The target was a YCII-related domain-containing protein from Eubacterium, possibly represented here by a single domain.

Target sequence: MHAQNFYGTGPGIIGRRRAYRVKAECFLDMGFFARSDEEAEDLFNEFSDSVESRYPGIVLELKSIREED

Its site consisted of several β-strands, together with neighbouring loops and a hydrophobic helical face. The binder was a 93-residue minibinder.

Starting binder sequence: SPPSLLLYNMTILWLRHVEADSFEEALKLVRRAVEEALPGIDVVIKVEPEKNTVYIFIRNKEGKLSADEMFELSVRFLDRVNELIKEAEKRNQ

A model of the two together, with the target as the first chain:
Amino acid sequence: MHAQNFYGTGPGIIGRRRAYRVKAECFLDMGFFARSDEEAEDLFNEFSDSVESRYPGIVLELKSIREED
Amino acid sequence: SPPSLLLYNMTILWLRHVEADSFEEALKLVRRAVEEALPGIDVVIKVEPEKNTVYIFIRNKEGKLSADEMFELSVRFLDRVNELIKEAEKRNQ
Repeated sequence: MHAQNFYGTGPGIIGRRRAYRVKAECFLDMGFFARSDEEAEDLFNEFSDSVESRYPGIVLELKSIREED
Repeated sequence: SPPSLLLYNMTILWLRHVEADSFEEALKLVRRAVEEALPGIDVVIKVEPEKNTVYIFIRNKEGKLSADEMFELSVRFLDRVNELIKEAEKRNQ
């Protein structure tokens, strides 16, 4: 039981491998032209779906939408 | 009616799990990814060891980068982390 100390591969101790979370945040302001609130939602959803489809594990979190003028 | 320009304020969030023997080893992988993918970029690394978590904040403090450039930097960093994870997995086989 104590030979190798740890039941691991090779000589010596096998550490406790763990999954560590790596979180990245990047803040963006992006402009889209829209004619209605419904189109504005559709444009964000289309963009979000495209990004998340291409990069599994990326999530876009919408914080706010404002009209520029 | 004519279309209006709408400004969307959003955050790109991503989460990867990095298998390592210690928190310090996971942090070394992340630091290497920052050095290789984000040279000269304003990056803040925060850690919460009690939650096994490393946070990376890619900033545009001087306002020099467009939103598209910021997105591409985020993707570049993600890609580099994924590459380093694959390299580490190969060395452990």

In the starting model, the binder's long first strand and its third strand paired with target strands through backbone hydrogen bonds, while two binder helices added side-chain contacts. All structures and binding effects were predicted by computation, and none was measured experimentally. Each substitution was made in the best design so far, called the working design, and compared with it.

## Round 1: N9Y

Binder N9, in the first strand, hydrogen-bonded to target D29, touched K63 and paired with the backbone of K63 and S64. With N9Y, predicted binding held steady, and the substitution was not kept. The tyrosine preserved the pairing and lay against target F27, D29 and R66, so new packing may have offset the lost hydrogen bond.

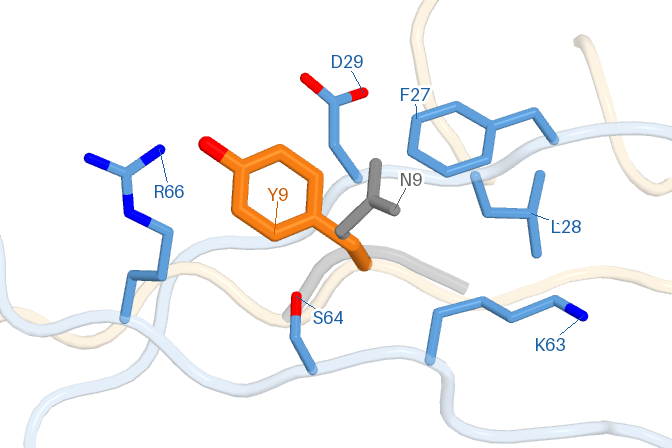
N9Y is shown with the old side chain in gray, the new one in orange, and target residues including F27, D29, K63 and R66 in blue. Throughout, dashed lines are the polar contacts of just the one model drawn; the text counts only contacts that most of the models share.

## Round 2: L15P

Binder L15, also in the first strand, rested against target R21 and K23. Introduced into the working design, L15P produced a loss in predicted binding and was dropped. The variant could not be placed reliably on the target. Proline lacks an amide hydrogen and restricts the backbone, so it probably distorted the paired strand.

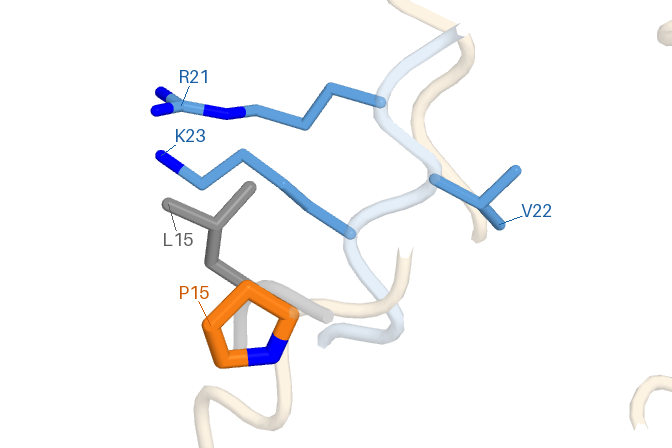
L15P is shown beside target R21, V22 and K23.

## Round 3: I12H

In the first strand, binder I12 paired with target C26 and packed among C26, L28 and L60. Modelled engagement of the target by the I12H variant waned, and isoleucine was retained. No dependable binding geometry emerged, but a polar imidazole was likely a poor match for this hydrophobic patch.

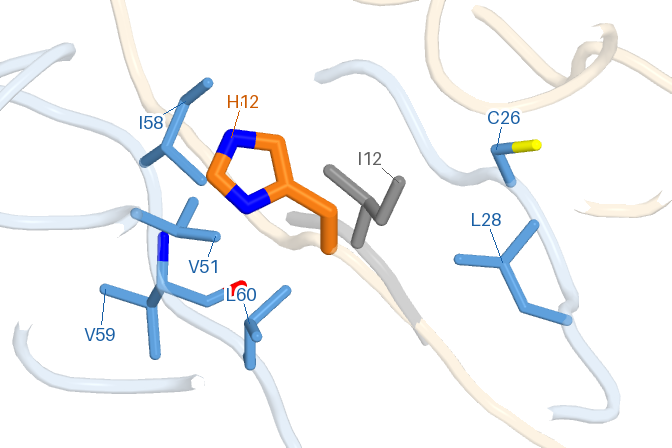
The I12H variant is overlaid on the earlier design's pose, near target C26, L28 and L60.

## Round 4: A20W

Binder A20, at the end of the first strand, paired with target R18 and touched target Y20. The predicted effect of A20W on binding was negative, and it was set aside. The arrangement of the complex was uncertain, although the indole may have been too large for a space that had held a methyl group.

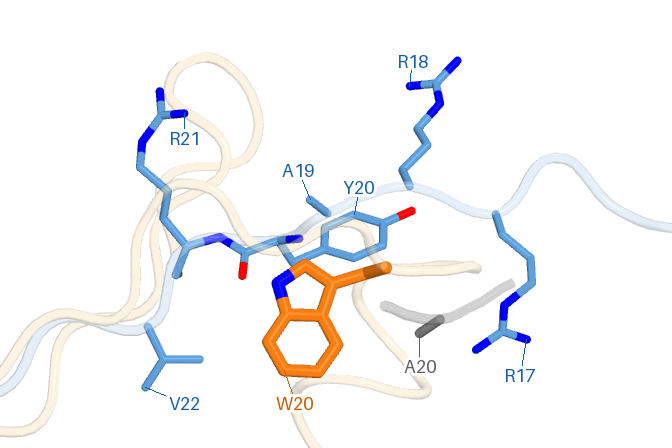
The A20W variant is overlaid on the earlier design's pose, near target R17, R18 and Y20.

## Round 5: S22K

Binder S22, in the loop before the first helix, only grazed target Y20. With S22K, predicted binding weakened sharply, and serine was retained. The variant had no reliable placement, and so slight an original contact did not explain the loss. Serines often cap the start of a helix, so an effect on the binder's own fold was possible.

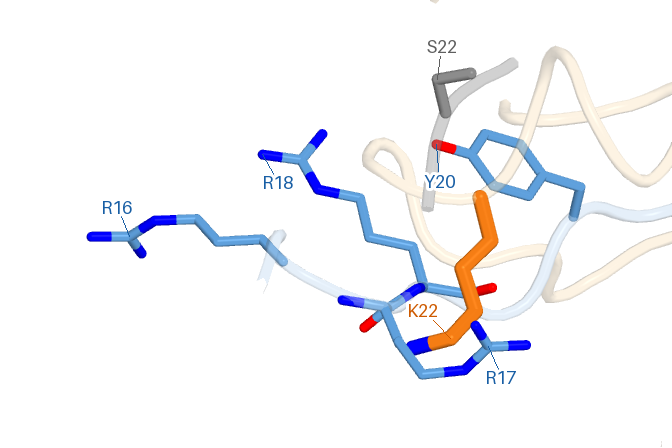
The S22K variant is overlaid on the earlier design's pose, near target R16, R17, R18 and Y20.

## Round 6: V18F

Binder V18, in the first strand, paired with target Y20 and contacted V22. Introduced into the working design, V18F produced a gain in predicted binding and was carried forward. The phenylalanine kept the pairing and spread across target Y20, R21 and V22, suggesting that its ring covered surface beyond the reach of valine. Nearby, target A19 gained a hydrogen bond from binder N52 to its backbone and lost contact with binder H17.

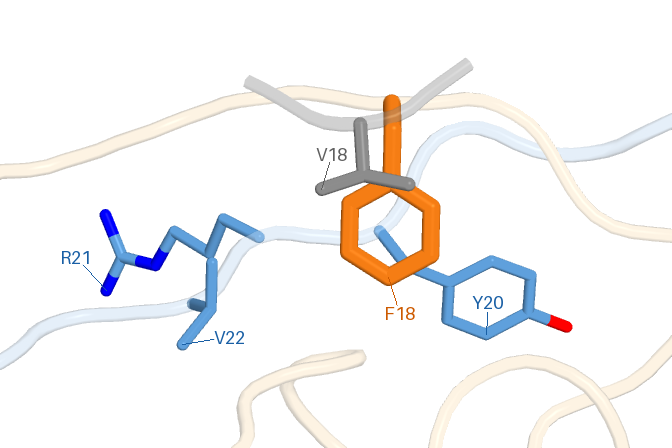
V18F is shown beside target Y20, R21 and V22.

## Round 7: V54I

In the third strand, binder V54 formed backbone hydrogen bonds with target R21 and K23. Modelled engagement of the target by the V54I variant intensified, and the substitution joined V18F in the working design. The contacts were unchanged and did not account for the gain. The extra carbon may have improved packing within the binder while preserving the β-branching that suits a strand.

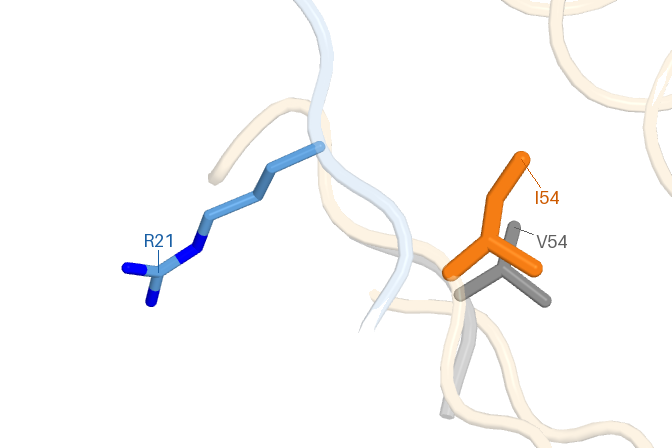
V54I is shown beside target R21.

## Round 8: A26S

Binder A26, in the first helix, sat against target Y20. The predicted effect of A26S on binding was strongly negative, and alanine was retained. The serine made no persistent target contact, and the binder shifted. Binder P3 lost target F33 and A34, and binder S4 lost its pairing with target A34, although binder L13 and A67 reached target F27 and F47, respectively. A hydroxyl was probably poorly tolerated in the close, nonpolar contact with the tyrosine ring.

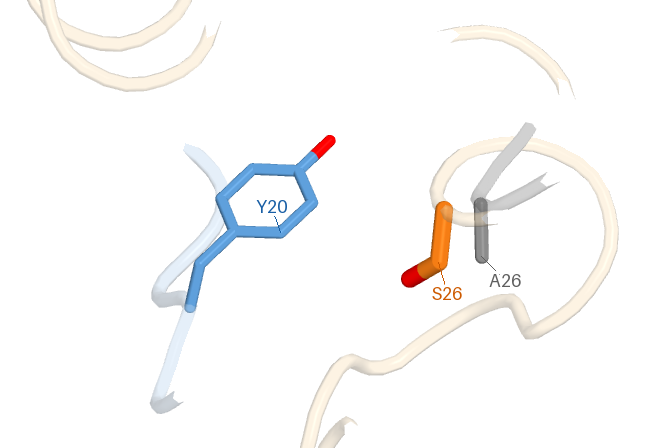
A26S is shown near target Y20, with the previous binder overlaid on the new pose.

## Round 9: M10E

Binder M10, in the first strand, paired with target L28 and nestled among L28, M30, F44 and F47. With M10E, predicted binding weakened greatly, and the variant was discarded. The glutamate only brushed target C26 to L28 and E61 to K63, while binder I12 lost its packing against target C26. The likely cause was the cost of burying a charge in a hydrophobic pocket.

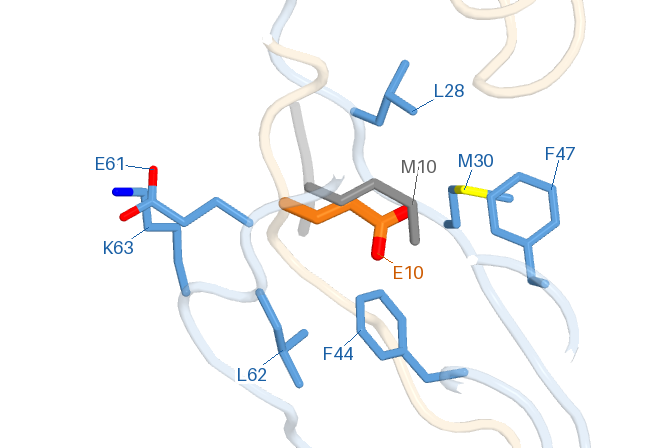
M10E is shown with target residues including L28, M30, F44 and F47.

## Round 10: Y8K

Binder Y8, on the same face of the strand, paired with target M30, contacted F32, F44, L62 and I65, and hydrogen-bonded to the A40 backbone. Introduced into the working design, Y8K produced a large loss in predicted binding and was rejected. The lysine kept these partners, but other contacts changed, including the loss of packing between binder L6 and target A34 and between binder M10 and target F47. A flexible, charged chain presumably could not replace an aromatic ring in such nonpolar surroundings.

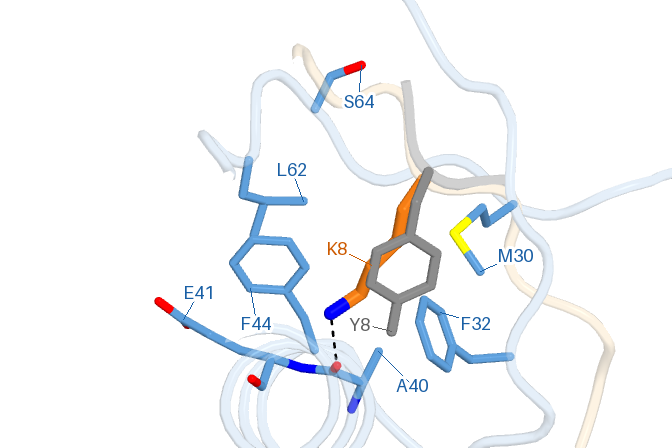
Y8K is shown with target residues including F32, A40, F44 and L62.

## Round 11: V30E

Binder V30, in the first helix, touched target V22. Modelled engagement of the target by the V30E variant waned, and valine was retained. The binder adopted a different pose, in which the glutamate had no lasting target contact. A carboxylate probably disrupted the small hydrophobic junction between binder helix and target strand.

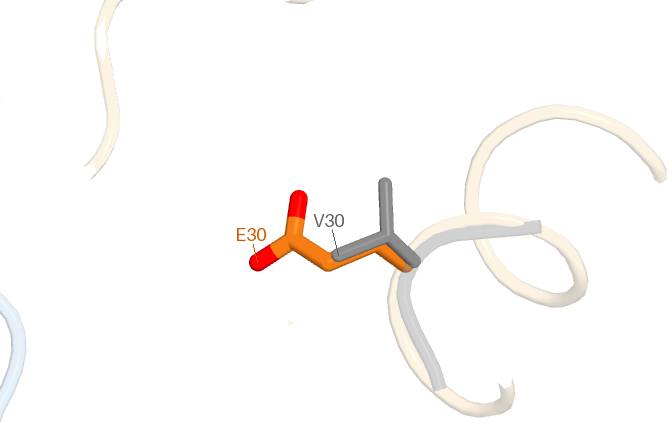
V30E is shown with the previous binder overlaid on the new pose and no target residue close enough to draw.

## Round 12: L78R

In the working design, L78 of the binder's second helix made only marginal contact with target I58. The predicted effect of L78R on binding was positive, and it was carried forward with V18F and V54I. The arginine packed against target I58 and hydrogen-bonded to the P56 backbone, so its long stem and polar tip appeared to suit this loop. Elsewhere, binder T11 reached target K63, and target F27 gained packing from binder F57 and backbone pairing with binder I58.

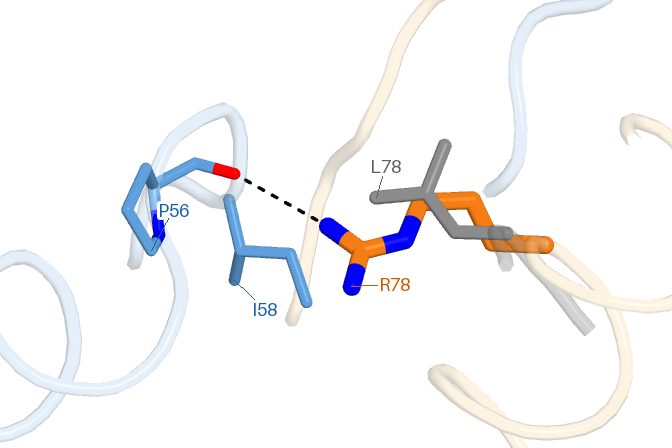
L78R is shown beside target P56 and I58.

## Round 13: I56Y

Binder I56, in the third strand, paired with target K23 and E25 and rested on A24. With I56Y, predicted binding weakened, and isoleucine was retained. The tyrosine kept those contacts and added target C26, but binder T11 lost its packing with target F27 and K63, as did binder I12 with target I58. The larger ring may have displaced the first strand.

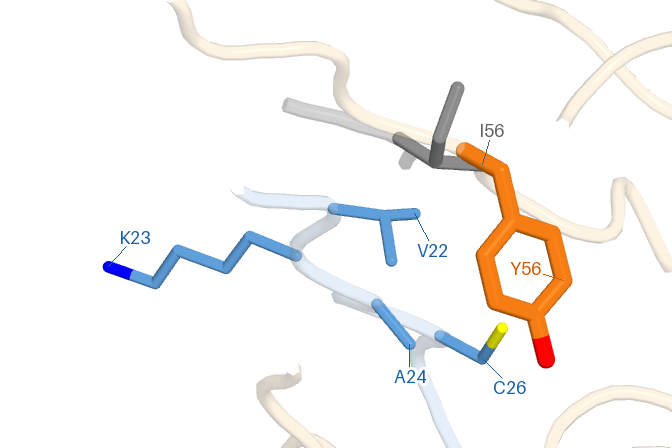
I56Y is shown beside target V22, K23, A24 and C26.

## Round 14: L6I

Early in the first strand, binder L6 paired with target F32 and contacted A34, I65 and E67. Introduced into the working design, L6I produced no net change in predicted binding and was not adopted. The isoleucine exchanged target A34 for A40 and kept the other partners, suggesting that either isomer filled the space adequately.

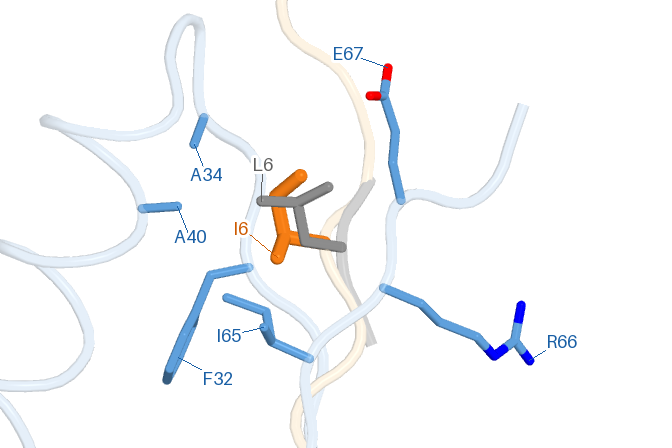
L6I is shown with target residues including F32, A34, A40, I65 and E67.

## Round 15: L5R

The adjacent binder residue, L5, lay against target G31, F33 and E68 and paired with the E68 backbone. Modelled engagement of the target by the L5R variant was essentially unchanged, so leucine stayed. The arginine formed a salt bridge with target E68 but lost G31, and the two effects may have cancelled.

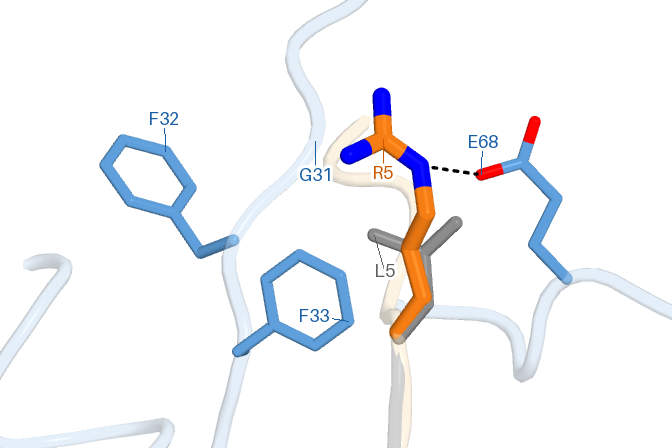
L5R is shown beside target G31, F32, F33 and E68.

## Round 16: S1N

Binder S1, at the N-terminus, hydrogen-bonded through its backbone to target R35. The predicted effect of S1N on binding was neutral, and it was not kept. The asparagine scarcely reached target R35, and binder T11 lost contact with target K63, suggesting that neither interaction contributed much.

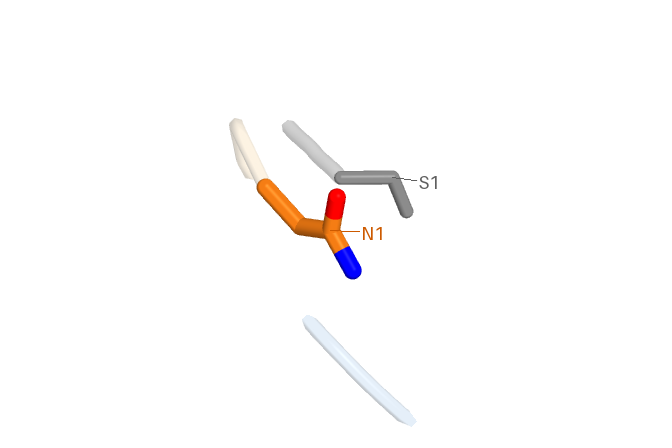
S1N is shown with no target residue close enough to draw.

## Final design and target preferences

The best design overall was V18F/V54I/L78R. It was predicted to bind far better than the starting design, and its interface was modelled with confidence.

Final binder sequence: SPPSLLLYNMTILWLRHFEADSFEEALKLVRRAVEEALPGIDVVIKVEPEKNTIYIFIRNKEGKLSADEMFELSVRFRDRVNELIKEAEKRNQ

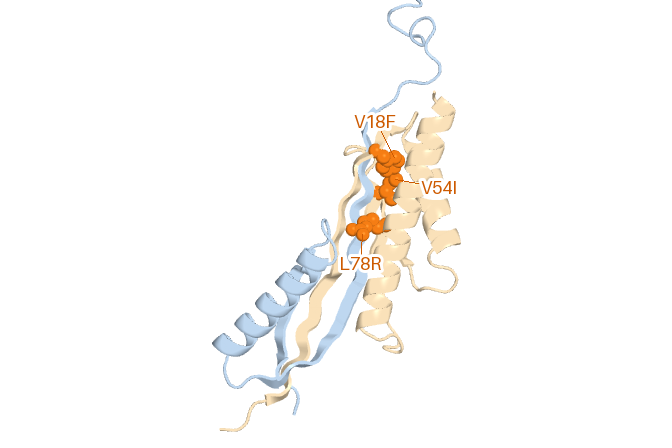
The final complex is shown with the target in pale blue, the binder in pale orange, and the side chains that differ from the start as orange spheres.

The predictions favored a binder that paired extensively with the target's strands and covered the adjoining hydrophobic surface. Along the binder's first strand, this meant an aromatic residue at position 8, nonpolar chains at 10 and 12, and phenylalanine over valine at 18. In its third strand, isoleucine was preferred to valine at 54 and to tyrosine at 56. Alanines at binder positions 20 and 26 suited target Y20, valine at 30 suited target V22, and arginine at 78 offered both packing and a hydrogen bond to the target loop around P56.

Binder positions 1, 5, 6 and 9 each tolerated the one alternative tried, without predicted benefit. The predictions disfavored charge at binder positions 8, 10 and 30, polar replacements at 12 and 26, bulky rings at 20 and 56, proline at 15, and lysine in place of serine at 22.